The binder covers a largely strand-built surface of a DUF2283 domain-containing protein, where hydrophobic side chains lie among acidic ones, bordered by loops.

Target sequence: MIETVLDRENINNYLTLAKVIKTLPKQNVWTAYDAEADVLYINFHQPPLIADDSELADDDTLIRYQNDKIIGITILNVSQRSESSGL

Starting binder, a 68-residue minibinder: MRVLKLKPSPEKEVVYLLVKWEGKRYLVIVKKSGTIYAPEGTMSKKQEKKLIREYRDEFLRKARRELN

Structure prediction before any mutation:
């Protein structure tokens, strides 16, 4: 496997991410992408809290709960989503 | 345990299963290889082992229909 080198395009994507993070109600996020499952994990706590319930929205976004509080978001089918829409 | 929804990933490498188990809802992933797991943060490791041990054959059977 060839190791990915950060180039100008990749750095610009991280700058775009920074702008989006600034707008979020929860700015401390820990993420991991699972390429085989095509899933992005987003946790709002470190170390991650363990869910006791989940809700799958029609847009393939799983909301993870602990004691009725949102503790993370699991985004399914990441590669199927339109890049031009940003959703 | 009841499977509420299942959907294959875009490249059909895995199947996502939303399950209702012990009154709560959880995501389970079945890989094409037959590996079954609860993704990060979904449940405790003890819950994951118990769920998979008890329902492995059902998860595999349902997932295979979506991967073919």
């Amino acid at each position: 496997m060839i190791e990915t080198v950060l180039d100008r395009e990749n750095i610009n994507n991280y700058l775009t991410l920074a702008k989006v993070i600034k707008t979020l109600p929860k700015q401390n996020v820990w993420t991991a992408y699972d390429a085989e499952a095509d899933v992005l994990y987003i946790n709002f706590h470190q170390p991650p809290l363990i869910a006791d319930d989940s809700e799958l929205a029609d847009d393939d976004t799983l909301i993870r709960y602990q004691n009725d509080k949102i503790i993370g978001i699991t985004i399914l089918n990441v590669s199927q989503r339109s890049e031009s829409s940003g959703l | 345990m009841r499977v509420l929804k299942l959907k294959p990933s875009p490249e059909k490498e895995v199947v996502y299963l939303l399950v209702k188990w012990e009154g709560k809802r959880y995501l389970v992933i079945v890989k094409k290889s037959g590996t079954i797991y609860a993704p990060e943060g979904t449940m405790s490791k003890k819950q994951e082992k118990k769920l998979i041990r008890e329902y492995r054959d059902e998860f595999l059977r349902k997932a295979r229909r979506e991967l073919n």

All structures and binding effects here are computed, and none is measured. Each step makes changes to the baseline, the best design so far. Residues belong to the binder unless marked as the target's.

## Step 1

Problem: Should I prioritize Pro10Ser/Glu13Lys when choosing binders to make?

Solution: Yes, predicted binding rises, and this becomes the baseline. Loop residue Pro10 rests against target Asn77 and Gln80. Serine keeps the Gln80 contact and hydrogen bonds to target Asp38 and, through its backbone, Asn77. Position 13 only grazes target Glu36, but lysine removes a like charge there. Either change may help.

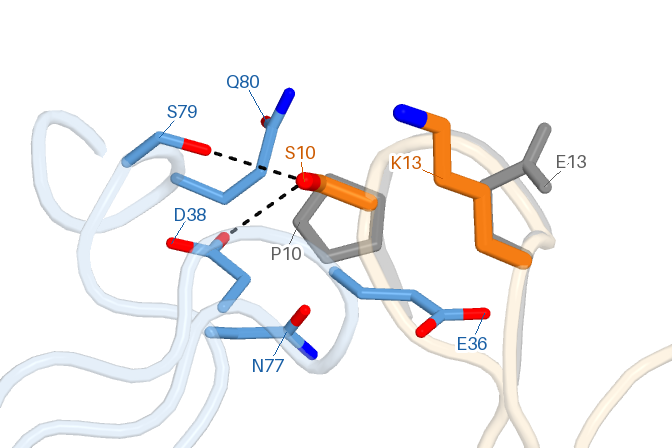
Pro10Ser/Glu13Lys near target Glu36, Asp38, Asn77 and Gln80, with old side chains gray, new ones orange and target residues blue. Each close-up shows one of several predicted models, with close polar atoms joined by dashes; the text follows the consensus of the predictions, so the two can differ.

## Step 2

Problem: Would swapping the baseline for Leu27Ile/Pro39Glu/Thr42Asn improve our design?

Solution: No, a large setback is predicted. On strand 3, Leu27 touches target Leu62 and Leu76, whereas isoleucine retains only Leu76. Glu39 gains a hydrogen bond to target Thr74, but Arg25 loses backbone bonds to target Asp53 and Ser54, suggesting poorer strand pairing.

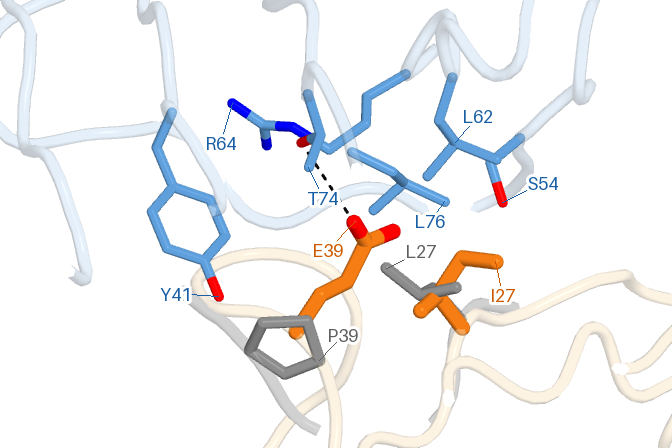
Pro39Glu and Leu27Ile with target Tyr41, Leu62, Thr74 and Leu76.

## Step 3

Problem: Assume Pro8Tyr/Ser10Phe is introduced. Is binding predicted to drop?

Solution: Yes, it is predicted to drop. Phe10 gives up serine's hydrogen bonds to target Asp38 and Asn77, and its ring probably suits this polar patch poorly. Tyr8, like proline, hardly reaches the target.

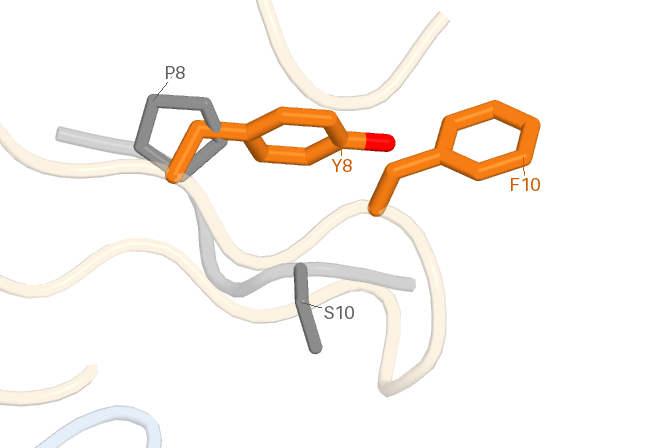
Ser10Phe and Pro8Tyr, with the old binder laid onto the new pose.

## Step 4

Problem: How does Lys24Glu/Lys31Leu/Pro39Phe look for binding?

Solution: Very poor; predicted binding deteriorates sharply. Leu31 cannot keep lysine's salt bridge to target Glu36, and Glu24 brings negative charge near target Asp52. Arg25 also loses backbone bonds, while Phe39 simply takes over proline's contact with target Tyr41. Losing two lysines beside acids plausibly hurts.

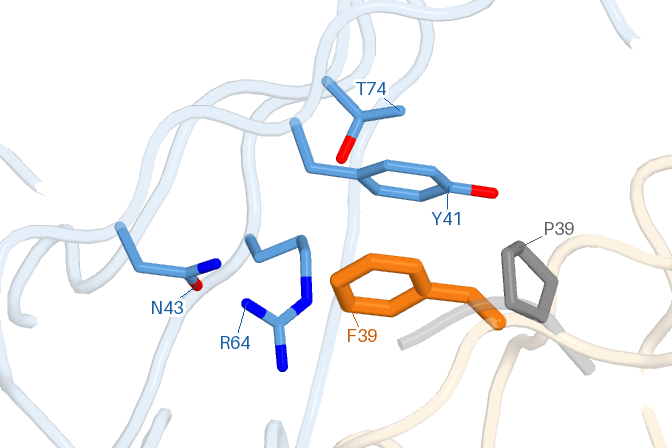
Pro39Phe with target Tyr41, Asn43, Arg64 and Thr74.

## Step 5

Problem: Can I order Lys13Glu/Tyr16Phe/Met43Phe without worrying about losing binding?

Solution: No, binding is expected to fall. On strand 2, Tyr16 hydrogen bonds to the backbone of target Ala37, Asp38 and Asn77. Phenylalanine still lies against target Val39 and Leu76 but lacks the hydroxyl. Glu13 also puts a like charge beside target Glu36, while position 43 remains peripheral.

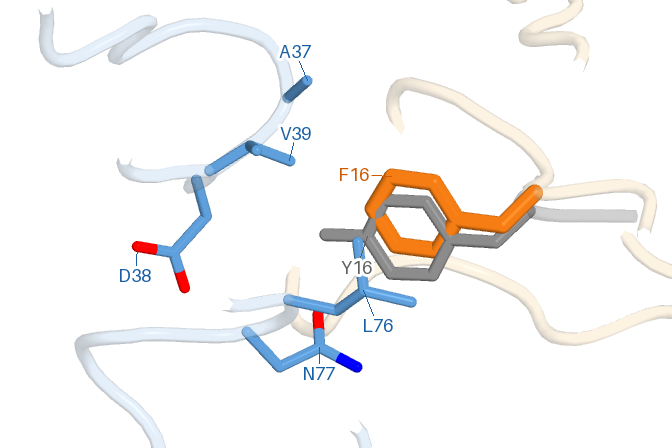
Tyr16Phe with target Ala37, Asp38, Val39, Leu76 and Asn77.

## Step 6

Problem: Does Ser10Ala/Leu18Ile/Leu27His deserve priority?

Solution: No, predicted binding falls steeply. Ala10 loses the hydrogen bond to target Asp38. His27 keeps target Leu62 but loses Leu76, and its polar ring may be ill suited to these leucines. Ile18 preserves the contact with target Leu56.

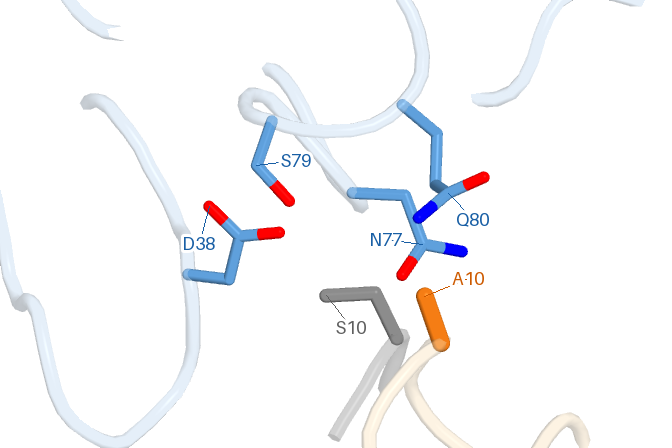
Ser10Ala with target Asp38, Asn77, Ser79 and Gln80.

## Step 7

Problem: Would replacing the baseline with Tyr16Thr/Thr42Ile/Ser44Gln be an improvement?

Solution: No, the prediction is a major setback. The complex has no reliable modelled arrangement, so new contacts cannot be read. Thr42 and Ser44 are marginal in the baseline, making the loss of Tyr16's ring and hydroxyl the likeliest cause.

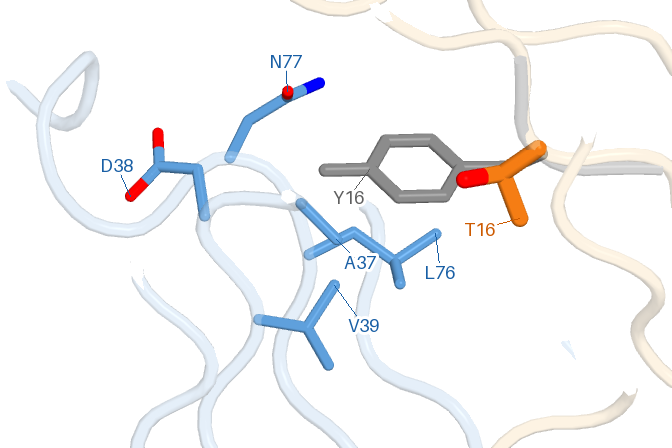
Tyr16Thr with target Ala37, Asp38, Val39, Leu76 and Asn77.

## Step 8

Problem: Suppose we introduce Lys13Arg/Thr42Asn. Does predicted binding drop?

Solution: No, it is predicted to stay about level, and the baseline stands. Arg13 preserves the positive charge near target Glu36. Asn42 brushes target Ser54 and Leu62 as well as Ala51, without forming a firm contact.

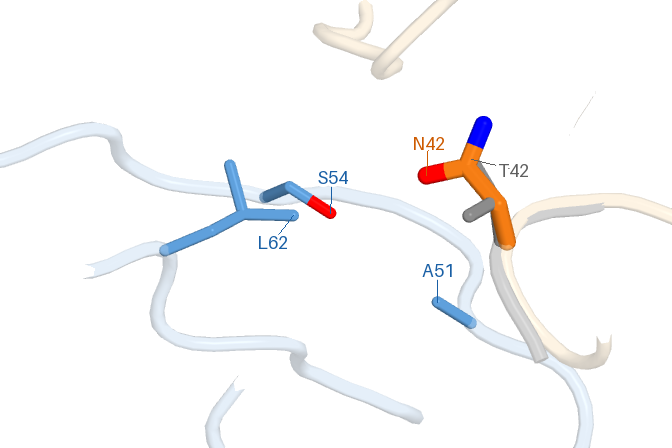
Thr42Asn with target Ala51, Ser54 and Leu62.

## Step 9

Problem: What is the binding outlook for Leu17Phe/Leu18Tyr/Thr42Asn?

Solution: Promising; predicted binding improves, and all three changes enter the baseline. On strand 2, Leu18 has at most a contact with target Leu56. Tyrosine spreads across target Glu55, Leu56 and Leu62 and hydrogen bonds to the backbone of Ser54 and Leu56. It is the likely contributor, though untested alone, since Phe17 makes no lasting target contact and Asn42 stays marginal.

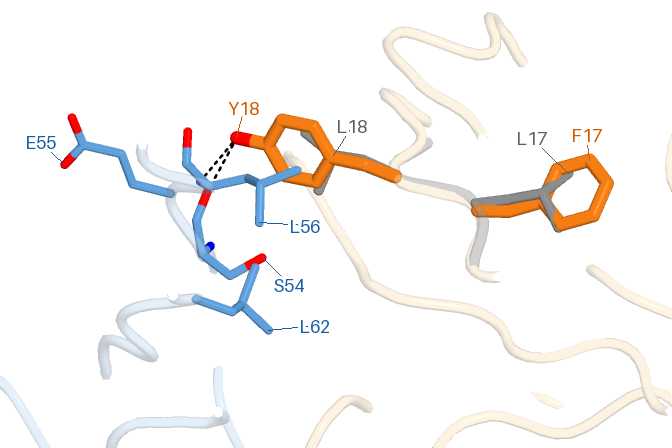
Leu18Tyr and Leu17Phe with target Ser54, Glu55, Leu56 and Leu62.

## Step 10

Problem: Can I order Arg25Leu/Gly41Ser and expect to keep binding?

Solution: No, binding is expected to drop sharply. On strand 3, Arg25 forms a salt bridge with target Asp53 and several hydrogen bonds with Asp53 and Ser54. Leucine keeps only a backbone bond to Ser54 from that network. In the loop, Ser41 loses glycine's backbone bonds to target Ala51 and Arg64.

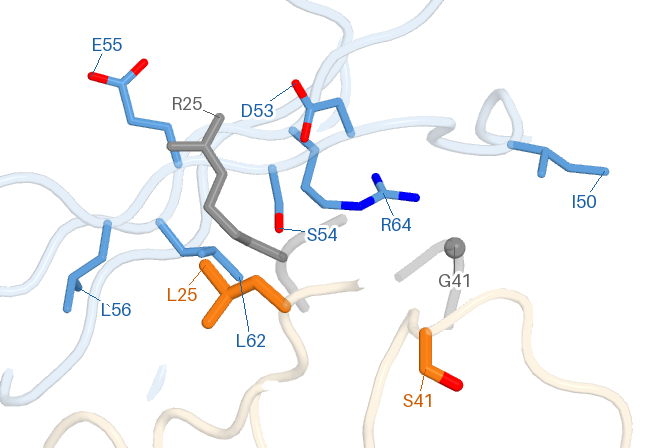
Arg25Leu/Gly41Ser with target Asp53, Ser54, Glu55 and Arg64.

## Step 11

Problem: Should Tyr18Arg/Lys31Arg go high on my list?

Solution: No, predicted binding falls a long way. Arg31 preserves the salt bridge to target Glu36. Arg18 still touches target Leu56 and Leu62 but loses the Glu55 contact and the bond to Leu56's backbone, while Lys5 loses its contacts. A charged chain probably covers these leucines less well than a ring.

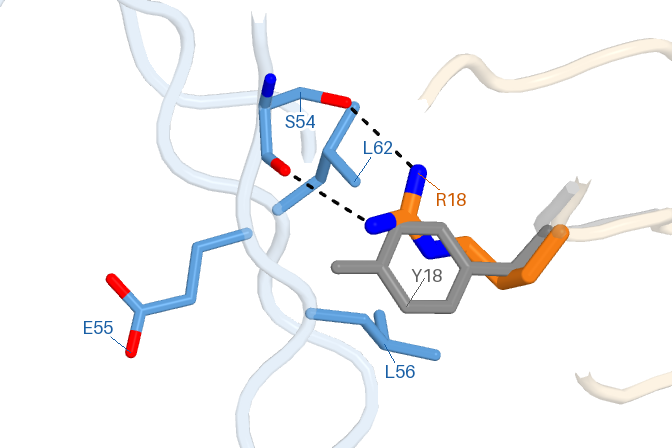
Tyr18Arg with target Ser54, Glu55, Leu56 and Leu62.

## Step 12

Problem: Would a switch to Ser9Thr/Arg25Gln/Ser44Leu improve on the baseline?

Solution: No, it is a large predicted setback. Neutral Gln25 holds none of arginine's contacts, the binder shifts, and Ser10 loses its bonds to target Asp38 and Asn77. Positions 9 and 44 contribute little before or after, which points toward Arg25.

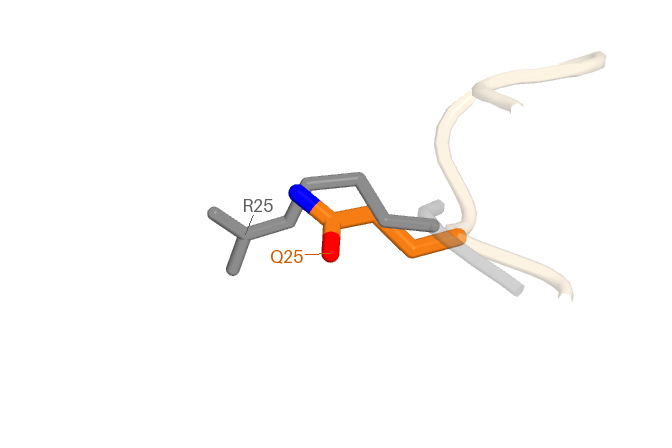
Arg25Gln, with the old binder laid onto the new pose.

## Step 13

Problem: Assume Val14Glu/Leu27Ile/Gly41Ala is introduced. Is a drop in binding predicted?

Solution: Yes, a large one is predicted. Ile27 again reaches only one of the two target leucines, this time Leu62. Glu14 keeps valine's contact with target Ala37 but adds charge near an acidic stretch. Ala41 preserves glycine's backbone bonds, so the other changes are more suspect.

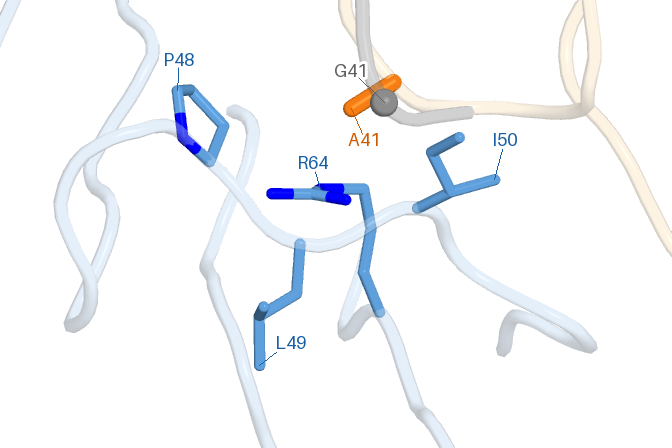
Gly41Ala with target Pro48, Leu49, Ile50 and Arg64.

## Step 14

Problem: How does Lys5Met/Lys7Val/Lys13Phe look for binding?

Solution: Poor; predicted binding deteriorates. Lys5 and Lys7 on strand 1 both form salt bridges with target Asp60, which neither replacement can do. Met5 still touches target Leu56, but Phe13 loses contact with target Glu36. Reduced charge complementarity is a plausible cause.

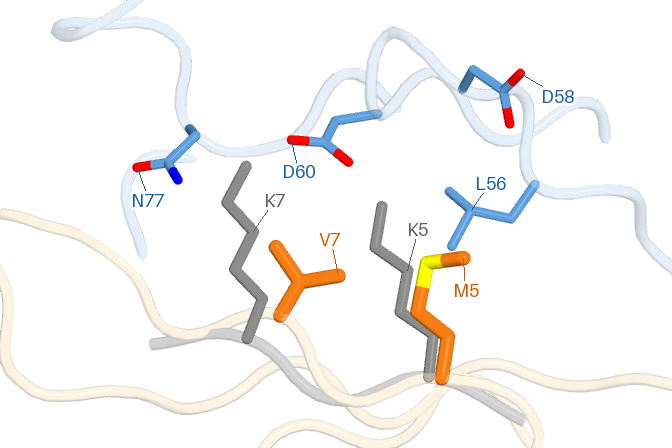
Lys5Met/Lys7Val with target Leu56, Asp58, Asp60 and Asn77.

## Step 15

Problem: Can I order Ser10Pro/Tyr16Trp/Gly41Ser without fear of losing binding?

Solution: Yes, predicted binding holds about steady, though the baseline stays. Trp16 keeps tyrosine's packing and its bond to the backbone of target Ala37. Pro10 trades hydrogen bonds for packing against target Asp38, so serine seems dispensable here. Ser41 retains both backbone bonds this time, hinting that Arg25Leu is the costlier change in step 10.

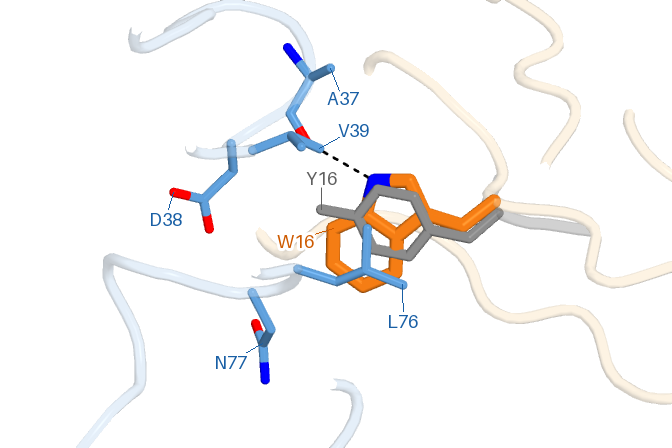
Tyr16Trp with target Ala37, Asp38, Val39, Leu76 and Asn77.

## Step 16

Problem: Should I prioritize Ser9His/Arg25Lys/Gly41Trp?

Solution: No, predicted binding falls heavily. Lys25 keeps the charge yet scarcely reaches target Asp53 and Ser54, suggesting that arginine's shape matters too. Bulky Trp41 exchanges backbone bonds for packing against target Tyr41, Asn43 and Pro48. His9's new bonds to target Asp38 and Asn77 apparently cannot compensate.

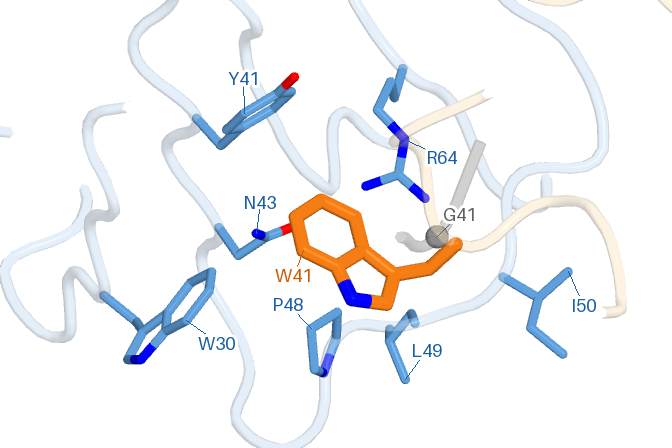
Gly41Trp with target Tyr41, Asn43, Pro48 and Arg64.

## Step 17

Problem: Would swapping in Lys5Arg/Lys13Tyr/Leu27Phe improve our design?

Solution: No, it is predicted to be a lateral move, and the baseline stays. Phe27 spans target Leu62 and Leu76 as leucine does, and Tyr13 keeps contact with target Glu36. Arg5 adds a salt bridge to target Asp58 and a bond to Ala57's backbone. The contacts do not explain why no gain follows.

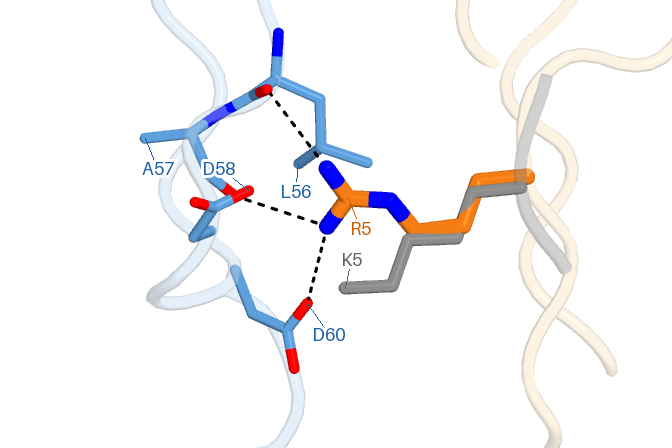
Lys5Arg with target Leu56, Ala57, Asp58 and Asp60.

## Step 18

Problem: Suppose Tyr18Phe/Glu40Asp is introduced. Is binding predicted to fall?

Solution: No, it is predicted to remain about level, leaving the baseline in place. Phe18 loses tyrosine's hydrogen bonds but still covers target Glu55, Leu56 and Leu62. The ring may matter more than the hydroxyl, although Asp40's new salt bridge to target Arg64 could mask a loss.

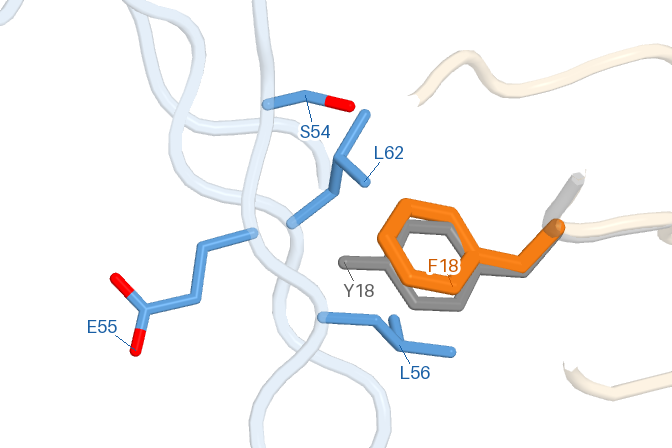
Tyr18Phe with target Ser54, Glu55, Leu56 and Leu62.

## Step 19

Problem: How does binding look with Tyr26Trp/Glu40Arg?

Solution: Unremarkable; predicted binding is about the same, so neither change is kept. Trp26 rests against target Asp52, which tyrosine only skims. Arg40 touches target Pro48 just as glutamate does, suggesting that this loop position tolerates either charge.

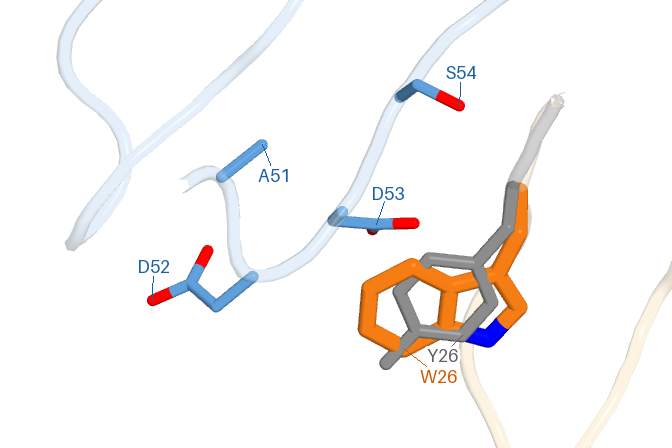
Tyr26Trp with target Ala51, Asp52, Asp53 and Ser54.

## What the target wants

The best design comes from step 9 and carries Pro10Ser/Glu13Lys/Leu17Phe/Leu18Tyr/Thr42Asn. Its predicted binding is far better than the starting binder's, and its interface is modelled with confidence.

Final sequence: MRVLKLKPSSEKKVVYFYVKWEGKRYLVIVKKSGTIYAPEGNMSKKQEKKLIREYRDEFLRKARRELN

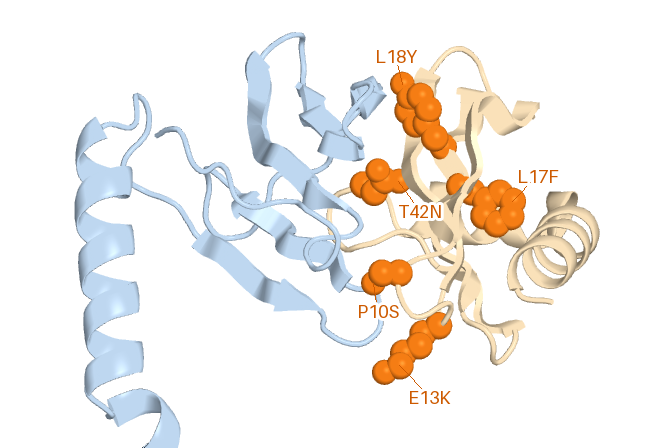
The final complex, with the target pale blue, the binder pale orange and side chains that differ from the start as orange spheres.

Every step combines changes, so preferences at single positions are inferences. The predictions favor a hydrophobic core with polar anchors. Position 16 suits an aromatic that can donate a hydrogen bond, tyrosine or tryptophan, over target Val39 and Leu76. Position 18 suits tyrosine or phenylalanine over target Leu56 and Leu62, and position 27 suits leucine or phenylalanine spanning target Leu62 and Leu76.

Around this core, the predictions favor Arg25 against target Asp53 and Ser54, positive charges at 5 and 7 facing target Asp60, and Lys31 facing target Glu36. Serine suits position 10, with proline tolerated, and a small residue at 41 can preserve backbone bonds to target Ala51 and Arg64.

They argue against replacing Arg25, even with lysine, and against threonine at 16, arginine at 18, isoleucine or histidine at 27, bulky rings at 10 or 41, and acidic side chains beside the target's own acids.